# Fitting a helical minibinder to the FAD-binding domain of nitrate reductase

This site asks a binder to cover aromatic and aliphatic side chains while accommodating the positive charges and exposed backbone groups among them, which need new partners when they lose water. It lies on the FR-type FAD-binding domain of Pichia angusta nitrate reductase [NADPH]. The structures and binding effects here are a prediction model's presumably reasonable guesses, and none was measured.

Target sequence: RKWHKITLAEKEVISSDSRIFKFDLEHSEQLSGLPTGKHLFLRLKDSSGKYVMRAYTPKSSNSLRGRLEILIKVYFPNREYPNGGIMTNLIENLQVGNQIEVKGPVGEFEYV

Starting binder, 64 residues: LSEEDLERLEELADAIEDLRDMREYLRRELKTPNAGLPEPEAALEHVESLIQSKSNEFAEVASR

Predicted structure:
């Protein structure tokens, strides 16, 4: 139940507002350890250094070693909500190579 | 209950504890500058759904 660093490796655009964000785990031999449909927590710092946290259900289509894939709907800024979605805009602005943190339930992120 | 069932109950209890902490975090976020934003509201609904699902599974396993 501790936070682990993951690195953005790829962003796959699915639609105008949906992305699959693909992260490398800390160790290349590490399994995600999550069956499809299990949740995890992500956290990032905002511009003031404060953590923003959310729960997501990862999409690991084939249990790839060392990879974590998450489908996320991005809530872009608009007239009613000029800042848009708090977490999803932070994630959308990540560059490949940037790191964020993940936490799963006990027993997650096991090595083979 | 089998040893496997007991291990599953522990996993579910730990998951529910973490989800309840996340729920409190999101409830606080929604009481302040982000009230009415669709993303934090959707995030809270997601966590509440996960708590319900895990609690239902806990009850099912505990009754074996």
């Amino acid at each position: 139940r501790k936070w682990h660093k993951i690195t953005l490796a790829e962003k796959e655009v699915i639609s105008s507002d949906s992305r699959i964000f693909k992260f490398d785990l800390e160790h290349s031999e590490q399994l995600s350890g999550l069956p499809t449909g299990k949740h995890l927590f992500l956290r990032l710092k905002d511009s003031s250094g404060k953590y923003v946290m959310r729960a997501y259900t990862p999409k690991s289509s084939n249990s790839l070693r060392g990879r974590l894939e998450i489908l996320i709907k991005v809530y872009f800024p608009n007239r009613e909500y000029p800042n848009g979605g708090i977490m999803t805009n932070l994630i959308e602005n990540l560059q490949v190579g940037n790191q964020i943190e993940v936490k799963g339930p006990v027993g997650e992120f096991e090595y083979v | 209950l089998s040893e496997e069932d007991l291990e599953r109950l522990e996993e579910l209890a730990d998951a529910i504890e973490d989800l309840r902490d996340m729920r409190e975090y999101l409830r606080r976020e929604l009481k302040t500058p982000n009230a009415g934003l669709p993303e934090p509201e959707a995030a809270l609904e997601h966590v509440e759904s996960l708590i319900q699902s895990k609690s239902n599974e806990f009850a099912e396993v505990a009754s074996r």

The binder presented two helices joined by a loop. Each candidate was made from, and compared with, the best design so far, called the parent. Substitutions always refer to the binder.

## Helix 1 and the target's strands

The first candidate combined A15M, M22L and L37N. Binder Ala15 had grazed target His39, Met22 had rested on target Phe41, Met53 and Arg54, and Leu37 had touched target Tyr81 and Ile86. The set was predicted to be neutral and was not kept. Met15 reached target His39 and Pro105, Leu22 added target Ala55, and Asn37 hydrogen-bonded to the backbone of target Gly84. Losses elsewhere, including binder Tyr25's hold on target Met53, may have offset these gains.

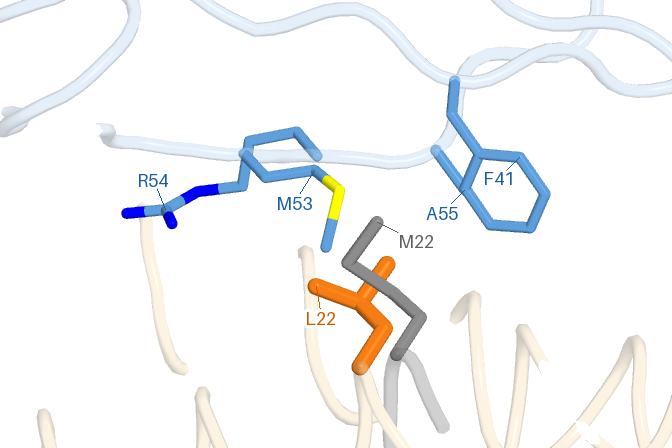
M22L beside target Phe41, Met53, Arg54 and Ala55, with the old side chain gray, the new one orange and target residues blue. These views use one predicted model apiece and draw its polar contacts as dashes; only those that persist from model to model count as bonds in the text.

Next came E11Q, L19H and L37I. Binder Glu11 had brushed target Lys38, Leu19 had covered target His39 and Phe41, and Leu37 had met target Tyr81 and Ile86. This candidate scored far below the parent and could not be placed reliably. A polar histidine may have suited the aromatic patch poorly, but its effect was not isolated.

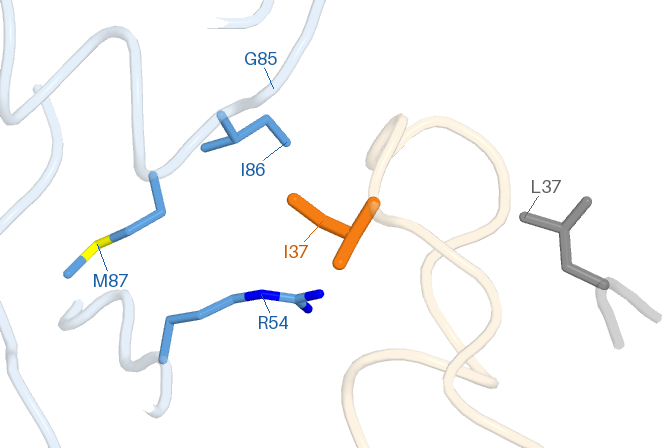
L37I near target Arg54, Gly85, Ile86 and Met87, with the old binder overlaid on the new pose.

D18W, Y25L and G36I changed three polar attachments. Binder Asp18 had paired with target Arg1 while touching Phe41, Tyr25 had bonded to the backbone of target Tyr51 and Met53, and the Gly36 backbone had bonded to target Tyr81. The combination was predicted to be strongly deleterious. With no dependable pose, a lost charge pair and a strained loop remained only possible explanations.

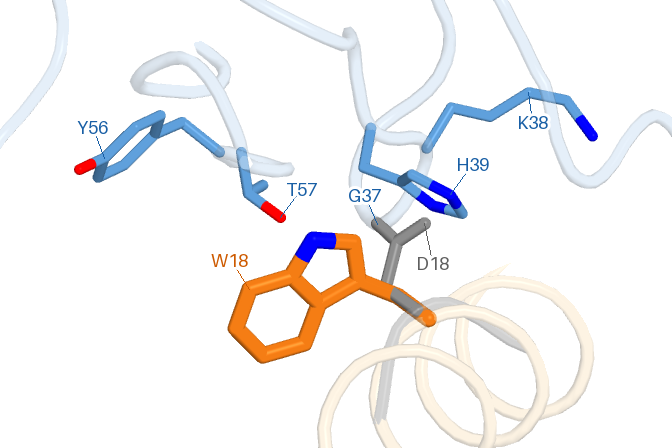
D18W near target Lys38, His39, Tyr56 and Thr57, with the old binder overlaid on the new pose.

Another candidate carried M22L, Y25A and A43N. Binder Met22 and Tyr25 had both contacted target Met53, while Ala43 on helix 2 had touched target Arg54. It scored above the parent and replaced it. Leu22 extended its packing to target Ala55, Asn43 bonded to that residue's backbone, and binder Asp18 gained a salt bridge to target Lys103. Ala25 made no lasting contact, so the tyrosine was evidently dispensable here. Satisfying the strand's backbone plausibly helped.

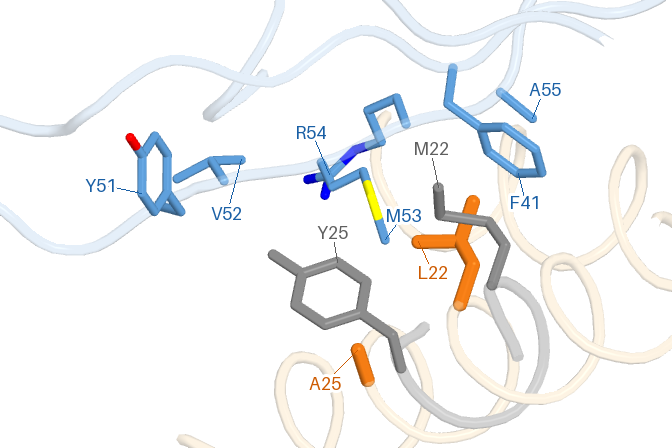
M22L and Y25A beside target Phe41 and Tyr51 through Ala55.

## The charged rim and the hydrophobic center

R8Q, D14E, D18E and K54Y followed. Binder Arg8 had lacked a steady partner, Asp14 and Asp18 had paired with target Arg1, Asp18 also with target Lys103, and Lys54 had skimmed target His39. The candidate scored level with the parent, which stayed. Tyr54 packed against and hydrogen-bonded to target His39, whereas Glu18 kept the bridge to target Lys103 but lost Arg1. Gains and losses may have cancelled.

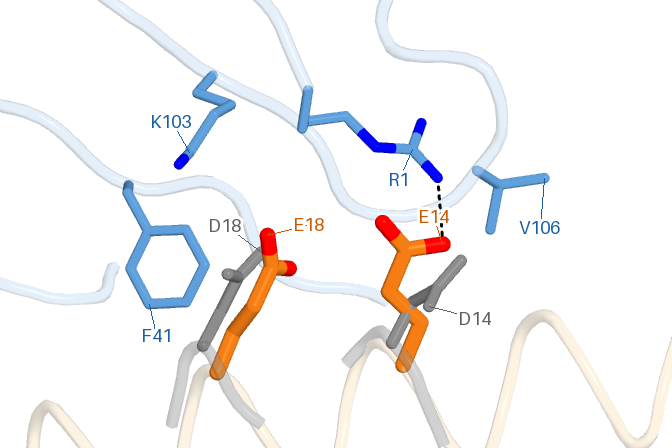
D18E and D14E with target Arg1, Phe41, Lys103 and Val106.

D14F, A15T, L22V and E29L all fell on helix 1. Binder Asp14 and Glu29 had formed salt bridges with target Arg1 and Arg54 respectively, Ala15 had grazed target Arg1 and His39, and Leu22 had covered the patch around target Phe41. The prediction was strongly deleterious, with no trustworthy placement. Removing acids from a basic site while shortening a central side chain was a plausible cause.

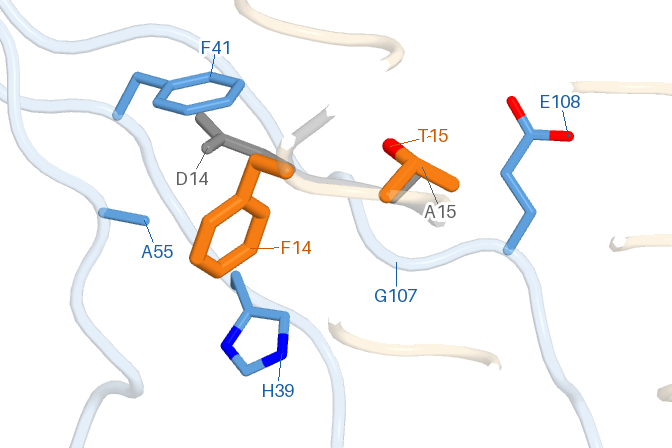
D14F and A15T near target His39, Phe41, Ala55, Gly107 and Glu108, with the old binder overlaid on the new pose.

L22M and A25Y restored starting residues alongside L30A and N34D. Of the four old side chains, only Leu22 had steadily engaged the target, at Phe41 and Met53 through Ala55. This candidate scored far below the parent. It docked differently, with Met22 reaching target Phe109 and both Tyr25 and Asp34 engaging target Arg54. The new contacts apparently came with a less favorable overall arrangement.

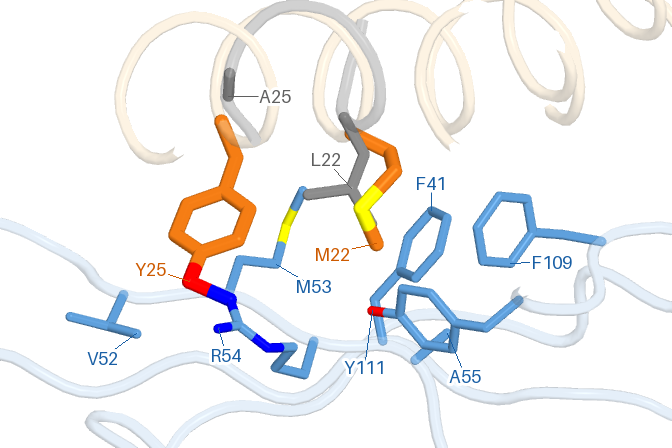
L22M and A25Y with target Phe41, Val52 through Ala55, Phe109 and Tyr111.

L22M and A25Y were then combined with A15S and N43A. Binder Leu22 and Asn43 had both contacted target Ala55, while Ala15 and Ala25 had contributed little contact. The predicted effect was neutral, leaving the parent in place. Met22 and Ala43 no longer reached target Ala55, and Ser15 stayed peripheral. Tyr25 recovered its backbone hydrogen bonds, perhaps compensating, although the contacts did not explain why something so close to the start matched the parent.

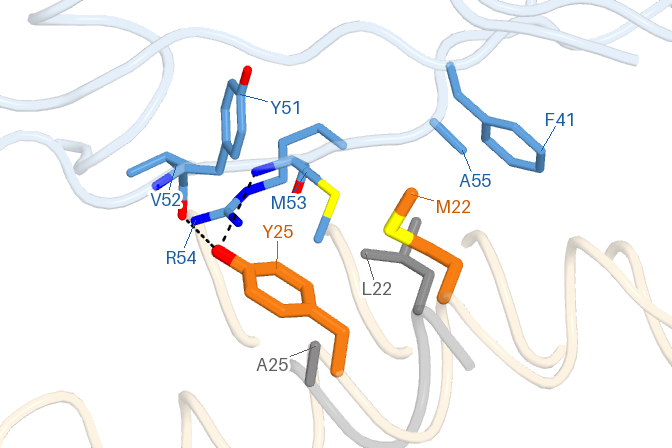
L22M and A25Y beside target Phe41 and Tyr51 through Ala55.

## Helix 2 and the connecting loop

N43A alone removed the amide that had lain against target Arg54 and bonded to the Ala55 backbone. It scored below the parent. Ala43 only brushed target Arg54, and binder His46 picked up a bond to the target Ala55 backbone while losing one to Thr57. This supported a contribution from Asn43 that the histidine could not replace.

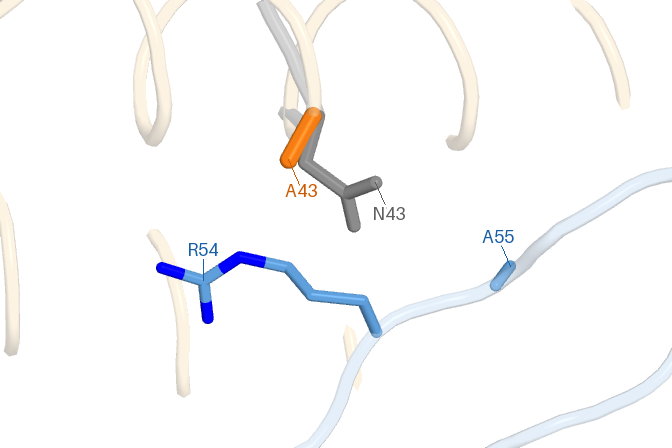
N43A beside target Arg54 and Ala55.

A35W, L37F and P40Y put aromatics around the turn. Binder Ala35 had had no regular partner, Leu37 had touched target Tyr81, and Pro40 had grazed target Arg54. Together they were predicted to be strongly deleterious. Trp35 reached target Ile86, Phe37 stayed on target Tyr81, and Tyr40 found no stable contact. Binder Asp18 lost its bridge to target Arg1, but the contacts did not clearly account for so large a drop.

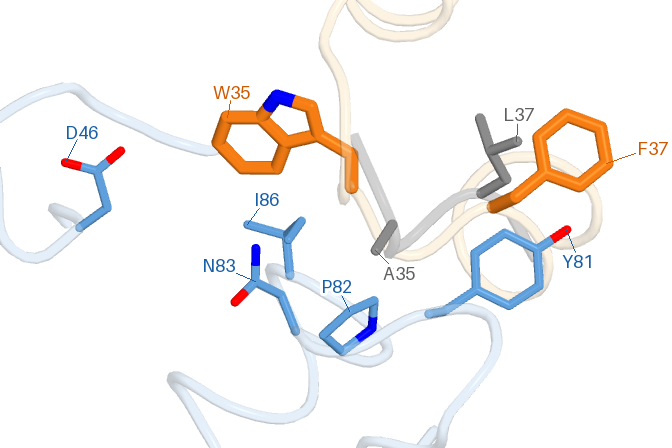
A35W and L37F with target Asp46, Tyr81, Pro82, Asn83 and Ile86.

The next set was N34D, L37N, P40V and K54Y. Binder Asn34 had made no steady contact, Leu37 had rested on target Tyr81, and Pro40 and Lys54 had skimmed target Arg54 and His39 respectively. The set was predicted to be beneficial, and all four were carried forward. Asn37 bonded to the target Gly84 backbone, Tyr54 packed and hydrogen-bonded with target His39, and binder Glu39 gained bonds to target Thr88. Asp34 and Val40 added no direct contacts. The new hydrogen bonds may have helped, though L37N and K54Y had each appeared in a neutral candidate.

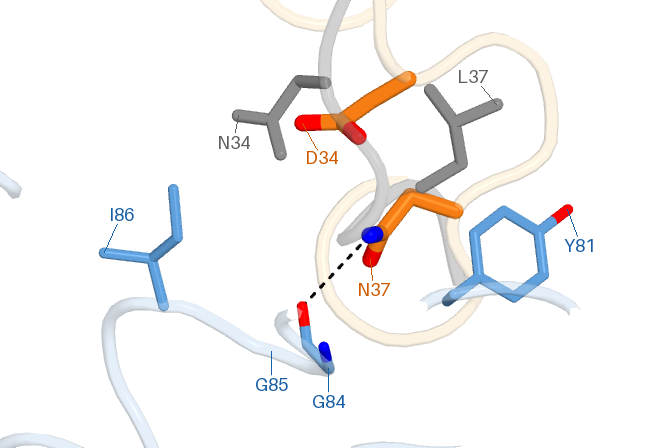
L37N and N34D near target Tyr81, Gly84, Gly85 and Ile86.

N37V replaced the asparagine that had touched target Tyr81 and bonded to target Gly84. Scoring slightly above the parent, it became the new one. Val37 kept the aromatic contact without the hydrogen bond, and binder Gly36 lost its bond to target Tyr81. Neither bond therefore seemed essential, and the contacts left the small gain unexplained.

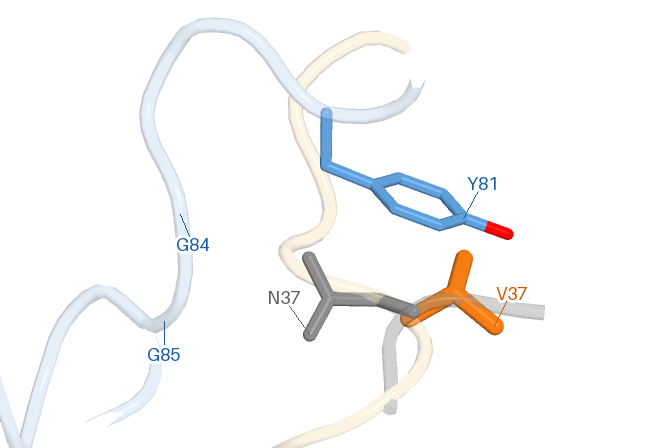
N37V beside target Tyr81, Gly84 and Gly85.

## Around target Arg54 and its neighbors

N43D put an acid in place of the amide bonded to the target Ala55 backbone. The change was predicted to be deleterious. Asp43 formed a salt bridge with target Arg54 but lost the backbone bond. Since a carboxylate cannot donate a hydrogen bond, a donor probably mattered more here than extra charge.

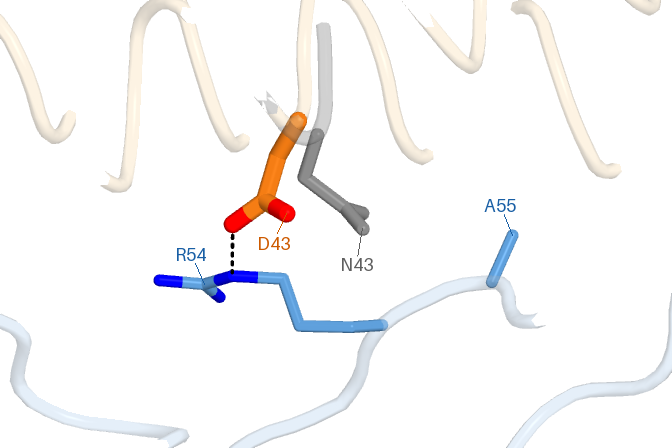
N43D beside target Arg54 and Ala55.

V37A, E39V, N43L and Y54E ran along helix 2. Binder Val37, Asn43 and Tyr54 had engaged target Tyr81, Ala55 and His39 respectively, while Glu39 had linked target Arg54 with the backbone of target Ile86 through Thr88. The candidate scored far below the parent. In a shifted pose, Val39 touched only target Tyr75, Leu43 lacked the backbone bond, and Ala37 and Glu54 disengaged. A carboxylate suits the exposed NH groups at the start of a helix, so losing Glu39 was a likely, though not isolated, cause.

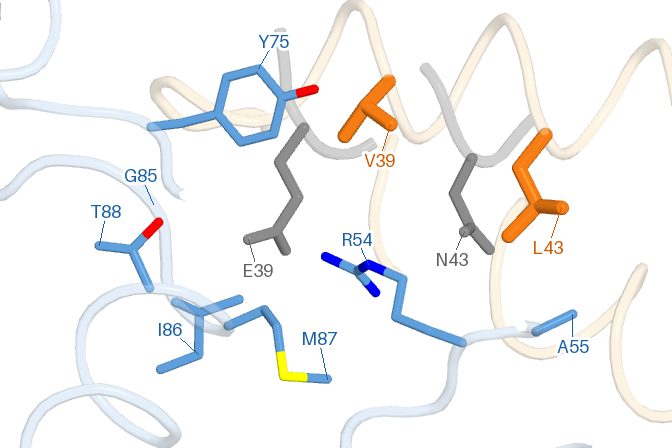
E39V and N43L with target Arg54, Ala55, Tyr75 and Gly85 through Thr88.

A15Q, G36N and P38L came next. Binder Ala15 had lightly touched target Arg1 and His39, Gly36 had grazed target Gly84 and Gly85, and Pro38 had sat against target Tyr75 and Tyr81. The result scored below the parent. Gln15 and Asn36 gained packing, but Leu38 lost target Tyr81 and binder Glu39 lost its bond to the target Ile86 backbone. The glycine and proline may have shaped the turn that positioned Glu39.

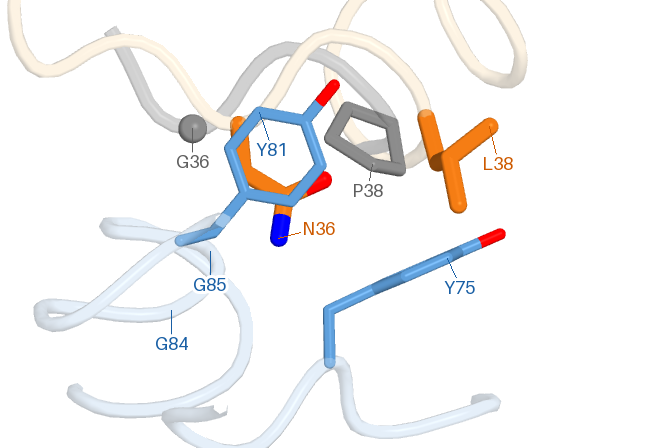
G36N and P38L beside target Tyr75, Tyr81, Gly84 and Gly85.

R8Q, E24A and N43Q were tried together. Binder Arg8 had sat near the similarly charged target Lys38, Glu24 had lacked a steady partner, and Asn43 had bonded to target Ala55. This was predicted to be neutral, so the parent stood. Gln43 preserved the backbone bond, suggesting that either amide could serve. Removing the like-charge pair and gaining a bridge from binder Glu57 to target Lys38 brought no evident net benefit.

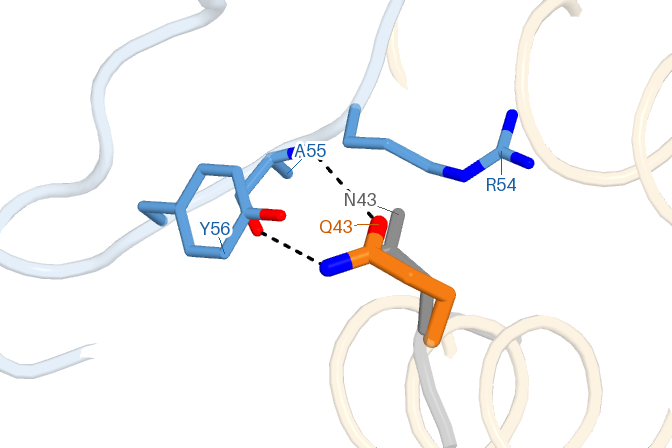
N43Q beside target Arg54, Ala55 and Tyr56.

## The whole interface

The best design was the N37V candidate, which differed from the start by M22L, Y25A, N34D, L37V, P40V, A43N and K54Y. It scored far above the starting binder, with a confidently predicted interface.

Final sequence: LSEEDLERLEELADAIEDLRDLREALRRELKTPDAGVPEVEANLEHVESLIQSYSNEFAEVASR

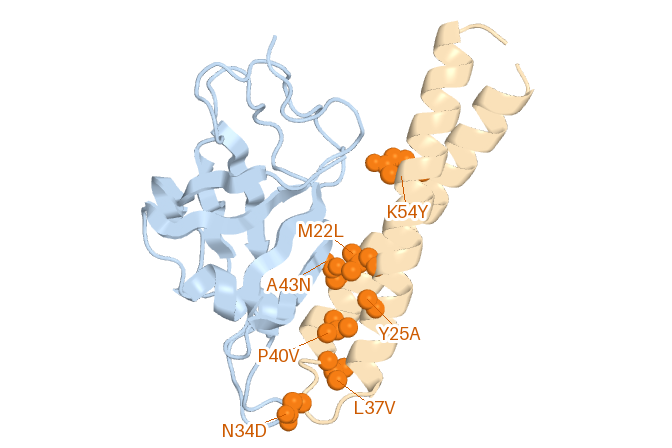
The final complex, with the target pale blue, the binder pale orange and side chains that differ from the start as orange spheres.

The predictions favored binder leucines at 19, 22, 26 and 50 across target His39, Phe41 and Met53 through Ala55, edged by acids: Asp14 and Asp18 toward target Arg1, Asp18 also toward target Lys103, and Glu29 toward target Arg54. On helix 2, they favored Val37 and Pro38 against the target's loop tyrosines, Glu39 between target Arg54 and the helix beginning at target Ile86, and Tyr54 on target His39. Most of these preferences rested on combined substitutions or retained contacts. The best isolated one was for a neutral amide at binder position 43, bonded to the target Ala55 backbone.

The predictions disfavored swapping that amide alone for alanine or aspartate. They also went against combinations that stripped interface acids, made binder Leu19 polar or crowded the turn with larger side chains, even when new contacts appeared.